# A nanobody interface on a C4-type zinc ribbon domain-containing protein

A leucine ringed by charged side chains marked the centre of a helical site on the target, a C4-type zinc ribbon domain-containing protein. Mutants of a nanobody directed at this site were each compared with the parent, meaning the best design at that point. All structures and effects were model predictions, untested by experiment.

Target sequence: MHPDLEALLALHDLDALIEEAQDPKLQELGLAPPEERLRELLARREEIASRLPKQILSRYEKLRKRYRRGIAPVVGGVCMNCFAELPIAMVTSSRKNHELQTCPSCGIFIYWV

Starting nanobody: EVQLVESGGGVVQPGGSLRLSCAASGFTFDDYFMSWVRQAPGKGPEWVSSIVSTGAITLYADSVKGRFTISRDNSKNTLYLQMNSLRPEDTALYYCAKEDLSKGRKLEYSSQGTLVTVSS

This is the structural model for those sequences.
Amino acid sequence: MHPDLEALLALHDLDALIEEAQDPKLQELGLAPPEERLRELLARREEIASRLPKQILSRYEKLRKRYRRGIAPVVGGVCMNCFAELPIAMVTSSRKNHELQTCPSCGIFIYWV
Amino acid sequence: EVQLVESGGGVVQPGGSLRLSCAASGFTFDDYFMSWVRQAPGKGPEWVSSIVSTGAITLYADSVKGRFTISRDNSKNTLYLQMNSLRPEDTALYYCAKEDLSKGRKLEYSSQGTLVTVSS
């Protein structure tokens, strides 16, 4: 798997956890993690983010702001962010997950399931 | 050499607002996680807020959530803290800090702070 793709998947998981940990509903129920734990998650996020080229990180963050995620799976040749069918050349490529790719329809980063 | 210069403190009545600034130099500002820390008279340091290098994620202590807003302008190498609905317990010397999370334990900064006094 391409290292930048691995880093983006790790950011996706961390950003989902950070967003969930700050959910007001969890805080009302007393289920929110302590501030120290949130800072630890943010520190690990920054460590992973520092490994990415700045332009890739910037695109990921813009996509996350627009779509609430920066990366999405392709299942059965379909982008799970916008539900467009991908070109057959991409679906049949031997380079899946060995290069960093984006959906030609919505621009989100993709990984193949 | 890292330099952090805080400004914008002053005396304000309860319920008032202040905007703190931190001018940074001596390092690549937009590569670093930045924080505000405060120290009330006779007390230890208290973490207030943090912001990631890109500005995309912010974090606040429970005592300031909903009242304070951290921000940064990476083109001006400046960190900000907008403080609204100020209370007497917010009275403290406020410092900005560069946190080097890759080193695990060492903060690199020089800071004298800016004093905020909330008093009627």

Residues were numbered sequentially along each chain, without an antibody scheme, and every swap was in the nanobody. At the outset, nanobody F33, V52, I57 and L59 surrounded the target's central leucine, L42, while polar groups reached target E35, E46, K54 and E61.

## The patch around target L42 and E46

The swap F33->L replaced a CDR1 ring that lay against target L42 and E46. Predicted binding was greatly improved, and this mutant became the parent. Leucine kept the same partners, although nanobody L101 lost contact with target A43. The smaller, flexible side chain probably fitted the helix surface better than the flat ring.

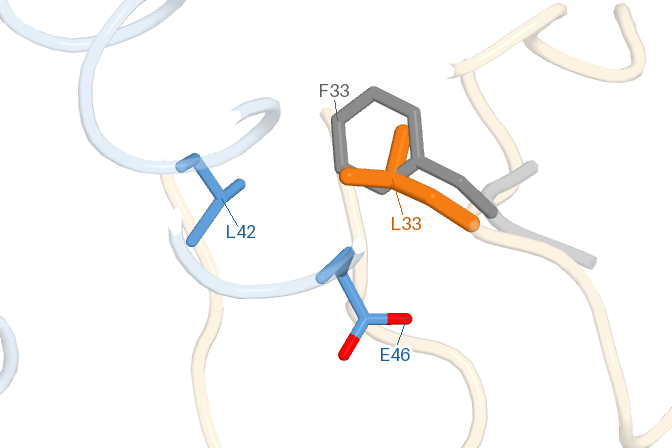
F33->L beside target L42 and E46, with the old side chain in gray, the new one in orange and target residues in blue. Throughout, dashed lines are the polar contacts of just the one model drawn; a bond that most other predictions lack is treated as absent in the text.

In CDR2, V52->Y and S53->H together replaced a valine resting on target L42 and E46 and a serine hydrogen-bonded to E46. The mutant was a far poorer predicted binder. It could not be placed reliably on the target, perhaps because the rings needed more room than the loop had, though neither swap could be singled out.

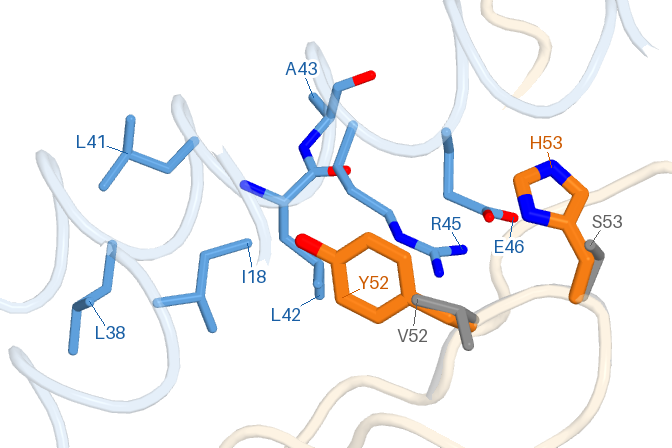
V52->Y and S53->H laid onto the parent's pose, near target L42, R45 and E46.

S50->Y enlarged a serine that only grazed target L42, while the accompanying R105->N removed a positive charge near target R39. The pair underperformed in silico. Y50 hydrogen-bonded to target E35 and lay against E35, R39 and L42, and N105 made a backbone hydrogen bond with R39. However, nanobody D30, W47 and V52 lost their respective contacts with target K54, R39 and L42, suggesting that the new interactions displaced more useful ones.

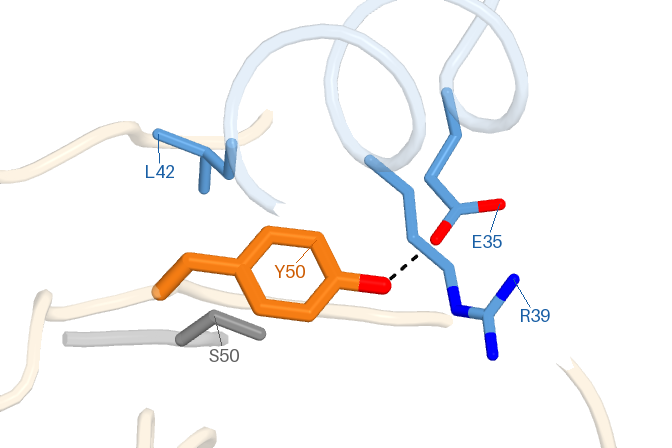
S50->Y with target E35, R39 and L42.

V52->I added a single carbon to the valine touching target L42 and E46. Predicted binding was reduced. Isoleucine met the same residues, but nanobody A56 parted from target E61, as though even this little extra bulk had nudged the loop.

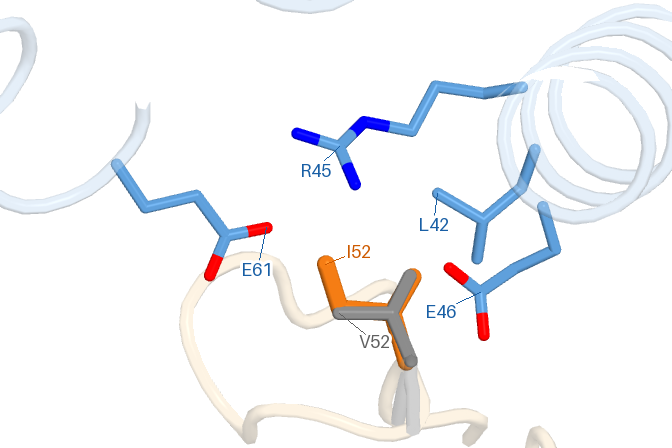
V52->I among target L42, R45, E46 and E61.

Another mutant combined S53->T, at the serine bonded to target E46, with T54->V, at a threonine that touched target L57 and hydrogen-bonded to E61. It was predicted to bind much more weakly, and its position on the target was uncertain. Valine lacks the hydroxyl needed to bond with E61, and the added methyl at position 53 may have crowded E46.

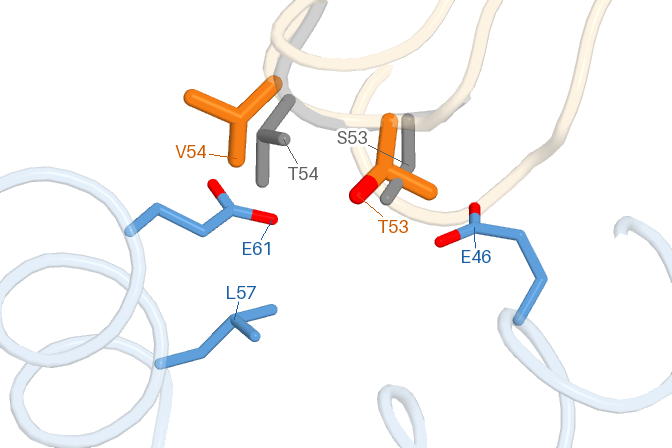
S53->T and T54->V superimposed on the parent's pose, with target E46, L57 and E61.

L33->F restored the ring where leucine met target L42 and E46, and S50->G removed a side chain at the fringe of L42. This mutant underperformed by a wide margin in silico. F33 now only brushed L42 and E46, nanobody W47 lost target E35 and R39, and V52 lost L42. The result agreed with the earlier preference for leucine, although glycine may have added to the cost.

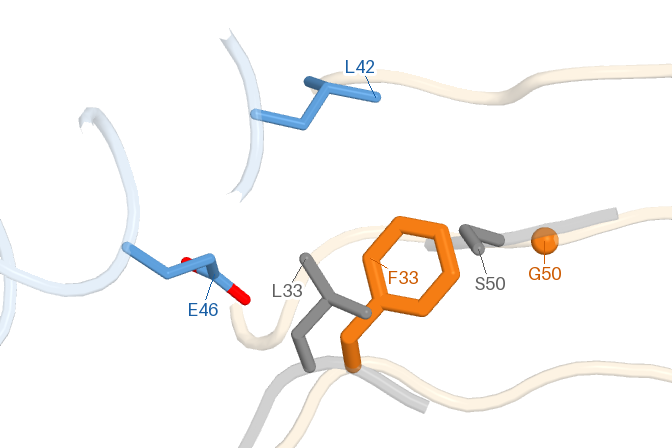
L33->F and S50->G beside target L42 and E46.

## The polar contacts and the rim

R105->N was then made alone, removing the CDR3 arginine near target R39. Predicted binding was essentially unchanged, and the parent was kept. N105 settled against target A43, and relieving the like-charge pairing apparently gained little. This pointed to S50->Y as the likelier liability in the earlier pair.

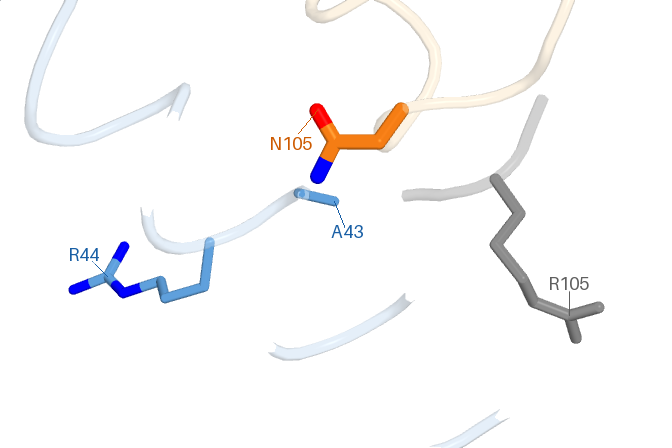
R105->N near target A43 and R44, with the parent laid onto the mutant's pose.

D31->A and L33->P altered, respectively, a salt-bridge partner of target K54 and the leucine on target L42 and E46. Together they sharply reduced predicted binding. No dependable arrangement of the complex emerged, and the missing charge, a backbone distorted by proline, or both could have been responsible.

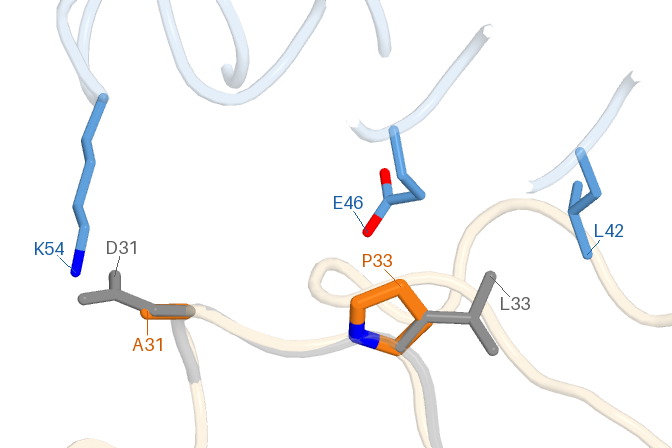
D31->A and L33->P overlaid on the parent's pose, with target L42, E46 and K54.

S53->D put a carboxylate in place of the hydroxyl bonded to target E46. The result was a much poorer predicted binder, with no well-defined pose. Aspartate's charged side chain cannot donate a hydrogen bond, and it probably repelled the glutamate as well.

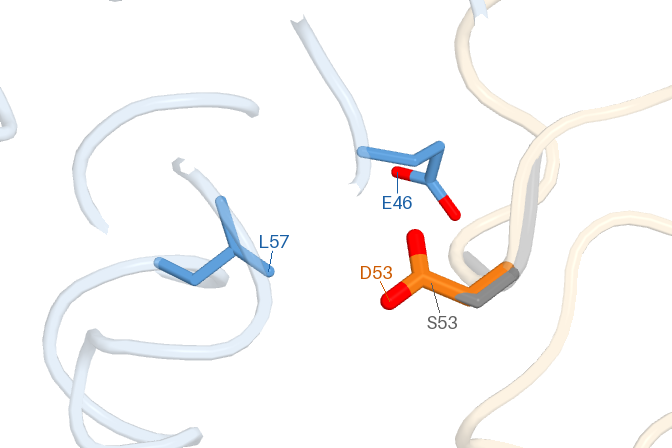
S53->D laid onto the parent's pose, beside target E46 and L57.

T58->S trimmed a methyl group from a residue in marginal contact with target Q22. The mutant performed about as well as the parent in silico and was not carried forward. Serine stayed just as peripheral, so the methyl seemed dispensable, and renewed contact between nanobody L101 and target A43 brought no evident benefit.

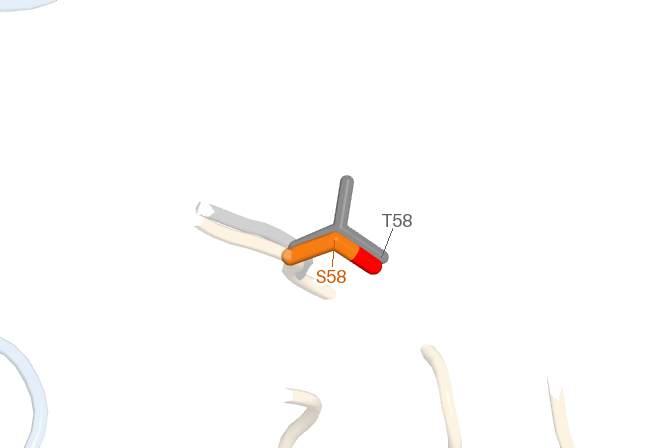
T58->S, with no target residue near enough to be drawn.

With R105->Y, an aromatic ring replaced the arginine close to target R39. Predicted binding stayed about level, and the parent was retained. Tyrosine found no consistent partner on the target, which suggested that little depended on this position.

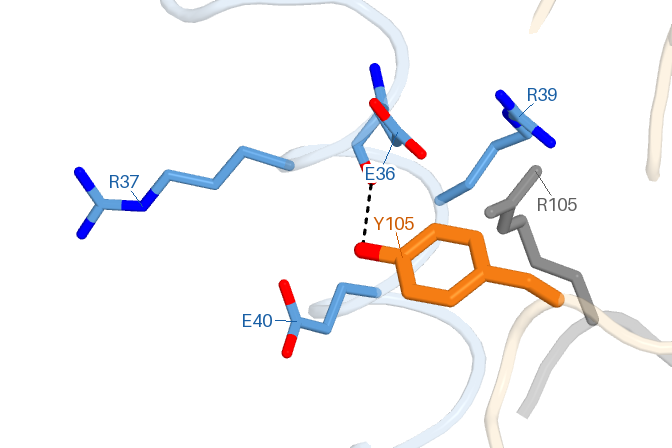
R105->Y with target E36, R37, R39 and E40.

T54->G removed the side chain that rested on target L57 and hydrogen-bonded to E61. The mutant was predicted to bind more weakly. Glycine kept only a faint contact with E61, so the lost hydroxyl and packing, perhaps with a looser loop, were plausible causes.

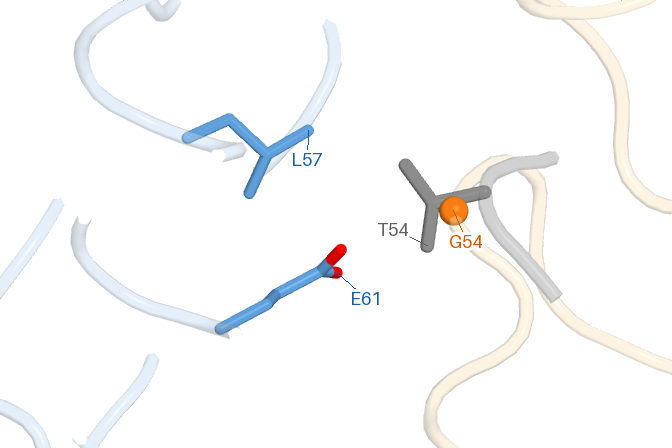
T54->G beside target L57 and E61.

D30->N neutralised an aspartate paired with target K54, and S53->N simultaneously replaced the serine bonded to target E46. Predicted binding was greatly reduced, and the complex could not be modelled with confidence. An amide cannot form a salt bridge at position 30 and may have been too large at 53, but these effects were not separated.

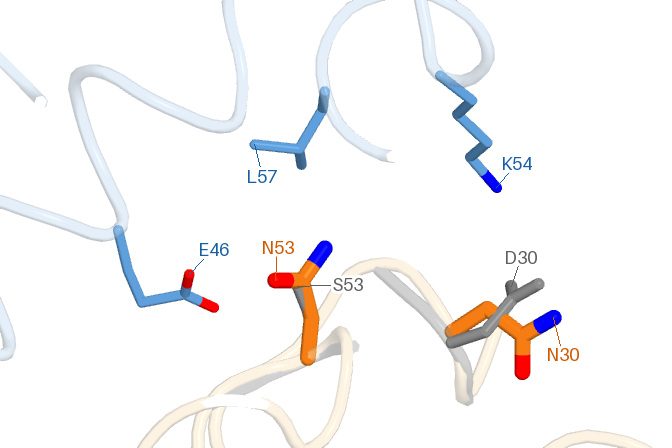
D30->N and S53->N superimposed on the parent's pose, with target E46, K54 and L57.

D30->L exchanged the same partner of target K54 for a hydrophobic residue. This mutant fell far behind the parent in silico. The nanobody adopted a different pose, with L30 against target P73 and V113. An acidic residue here may have helped orient the loop, whereas an exposed leucine favored a nonpolar patch elsewhere.

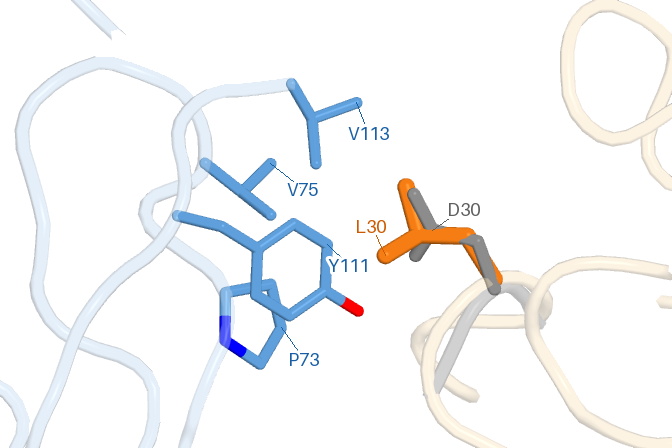
D30->L near target P73, V75, Y111 and V113, with the parent laid onto the mutant's pose.

## Side chains along the central helix

V52->S and I57->V shortened neighbours of target L42, the former also touching target E46 and the latter R45. The mutant outperformed the parent in silico and took its place. S52 only skimmed L42 and E46, V57 kept L42 and R45, and nanobody T58 gained a backbone hydrogen bond with target Q22. Less bulk may have let the strand settle closer, although neither swap could be credited alone.

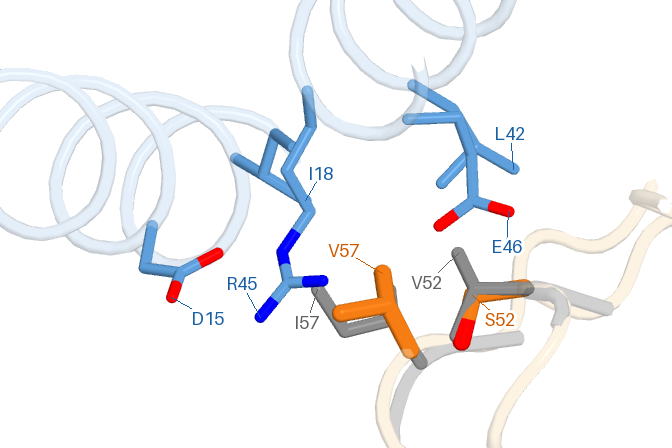
V52->S and I57->V among target D15, I18, L42, R45 and E46.

L101->F enlarged a CDR3 leucine that, in this parent, touched target A43 and E46. There was no appreciable change in predicted binding, so leucine stayed. The ring lay against target E46 and E47, apparently trading one contact for another of similar worth.

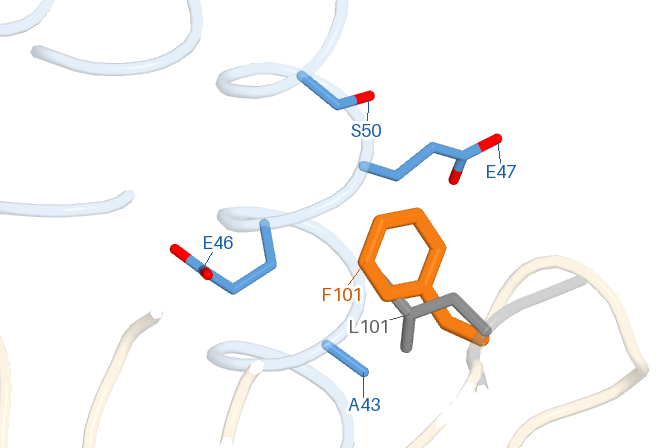
L101->F with target A43, E46, E47 and S50.

S52->M introduced a long side chain where serine lightly met target L42 and E46. The mutant was predicted to bind far more weakly. Methionine pressed against target L42, R45 and E46, but the bond between nanobody T58 and target Q22 disappeared. As with isoleucine and possibly tyrosine, bulk at position 52 seemed to disturb the surrounding fit.

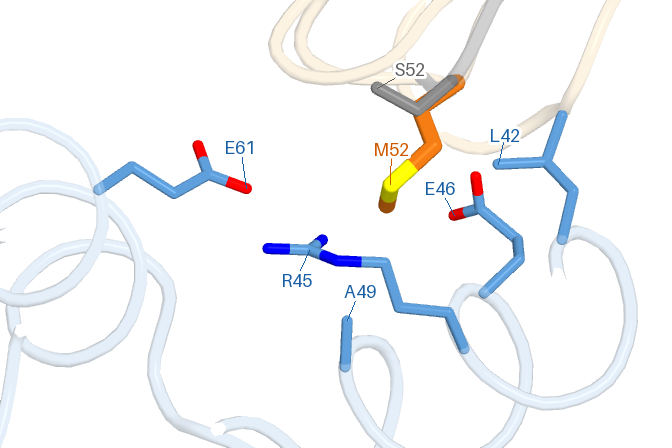
S52->M among target L42, R45, E46, A49 and E61.

## The interface as a whole

The best design carried F33->L, V52->S and I57->V. It was a far better predicted binder than the starting nanobody, and its interface was modelled with confidence.

Final nanobody: EVQLVESGGGVVQPGGSLRLSCAASGFTFDDYLMSWVRQAPGKGPEWVSSISSTGAVTLYADSVKGRFTISRDNSKNTLYLQMNSLRPEDTALYYCAKEDLSKGRKLEYSSQGTLVTVSS

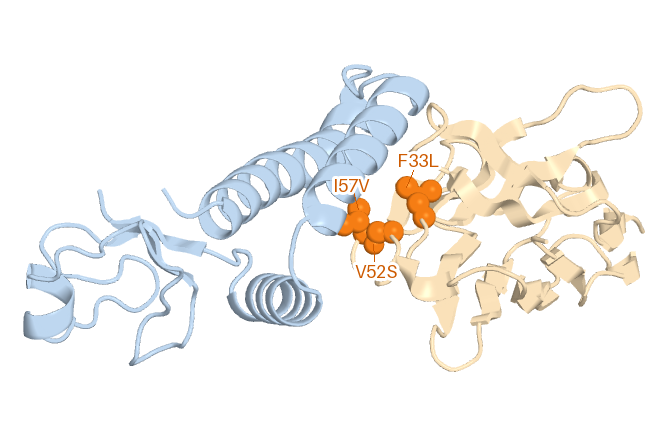
The whole final complex, with the target in pale blue, the nanobody in pale orange and side chains that differ from the start as orange spheres.

Against this target, the predictions favored moderately sized aliphatic side chains around L42, supplied by nanobody L33, V57 and L59, with a small residue at position 52. They also favored compact hydroxyl residues, S53 and T54, facing target E46 and E61, and aspartates at positions 30 and 31, of which D31 held the salt bridge to target K54 in the final model. Nanobody W47, which like L59 was never varied, covered target E35 and R39, while positions 58, 101 and 105 tolerated the swaps tried. The changes to avoid, on this computed evidence, were a ring at 33, bulk at 52 and probably 50, an acidic or larger residue at 53, loss of the threonine at 54, and a hydrophobic residue at 30.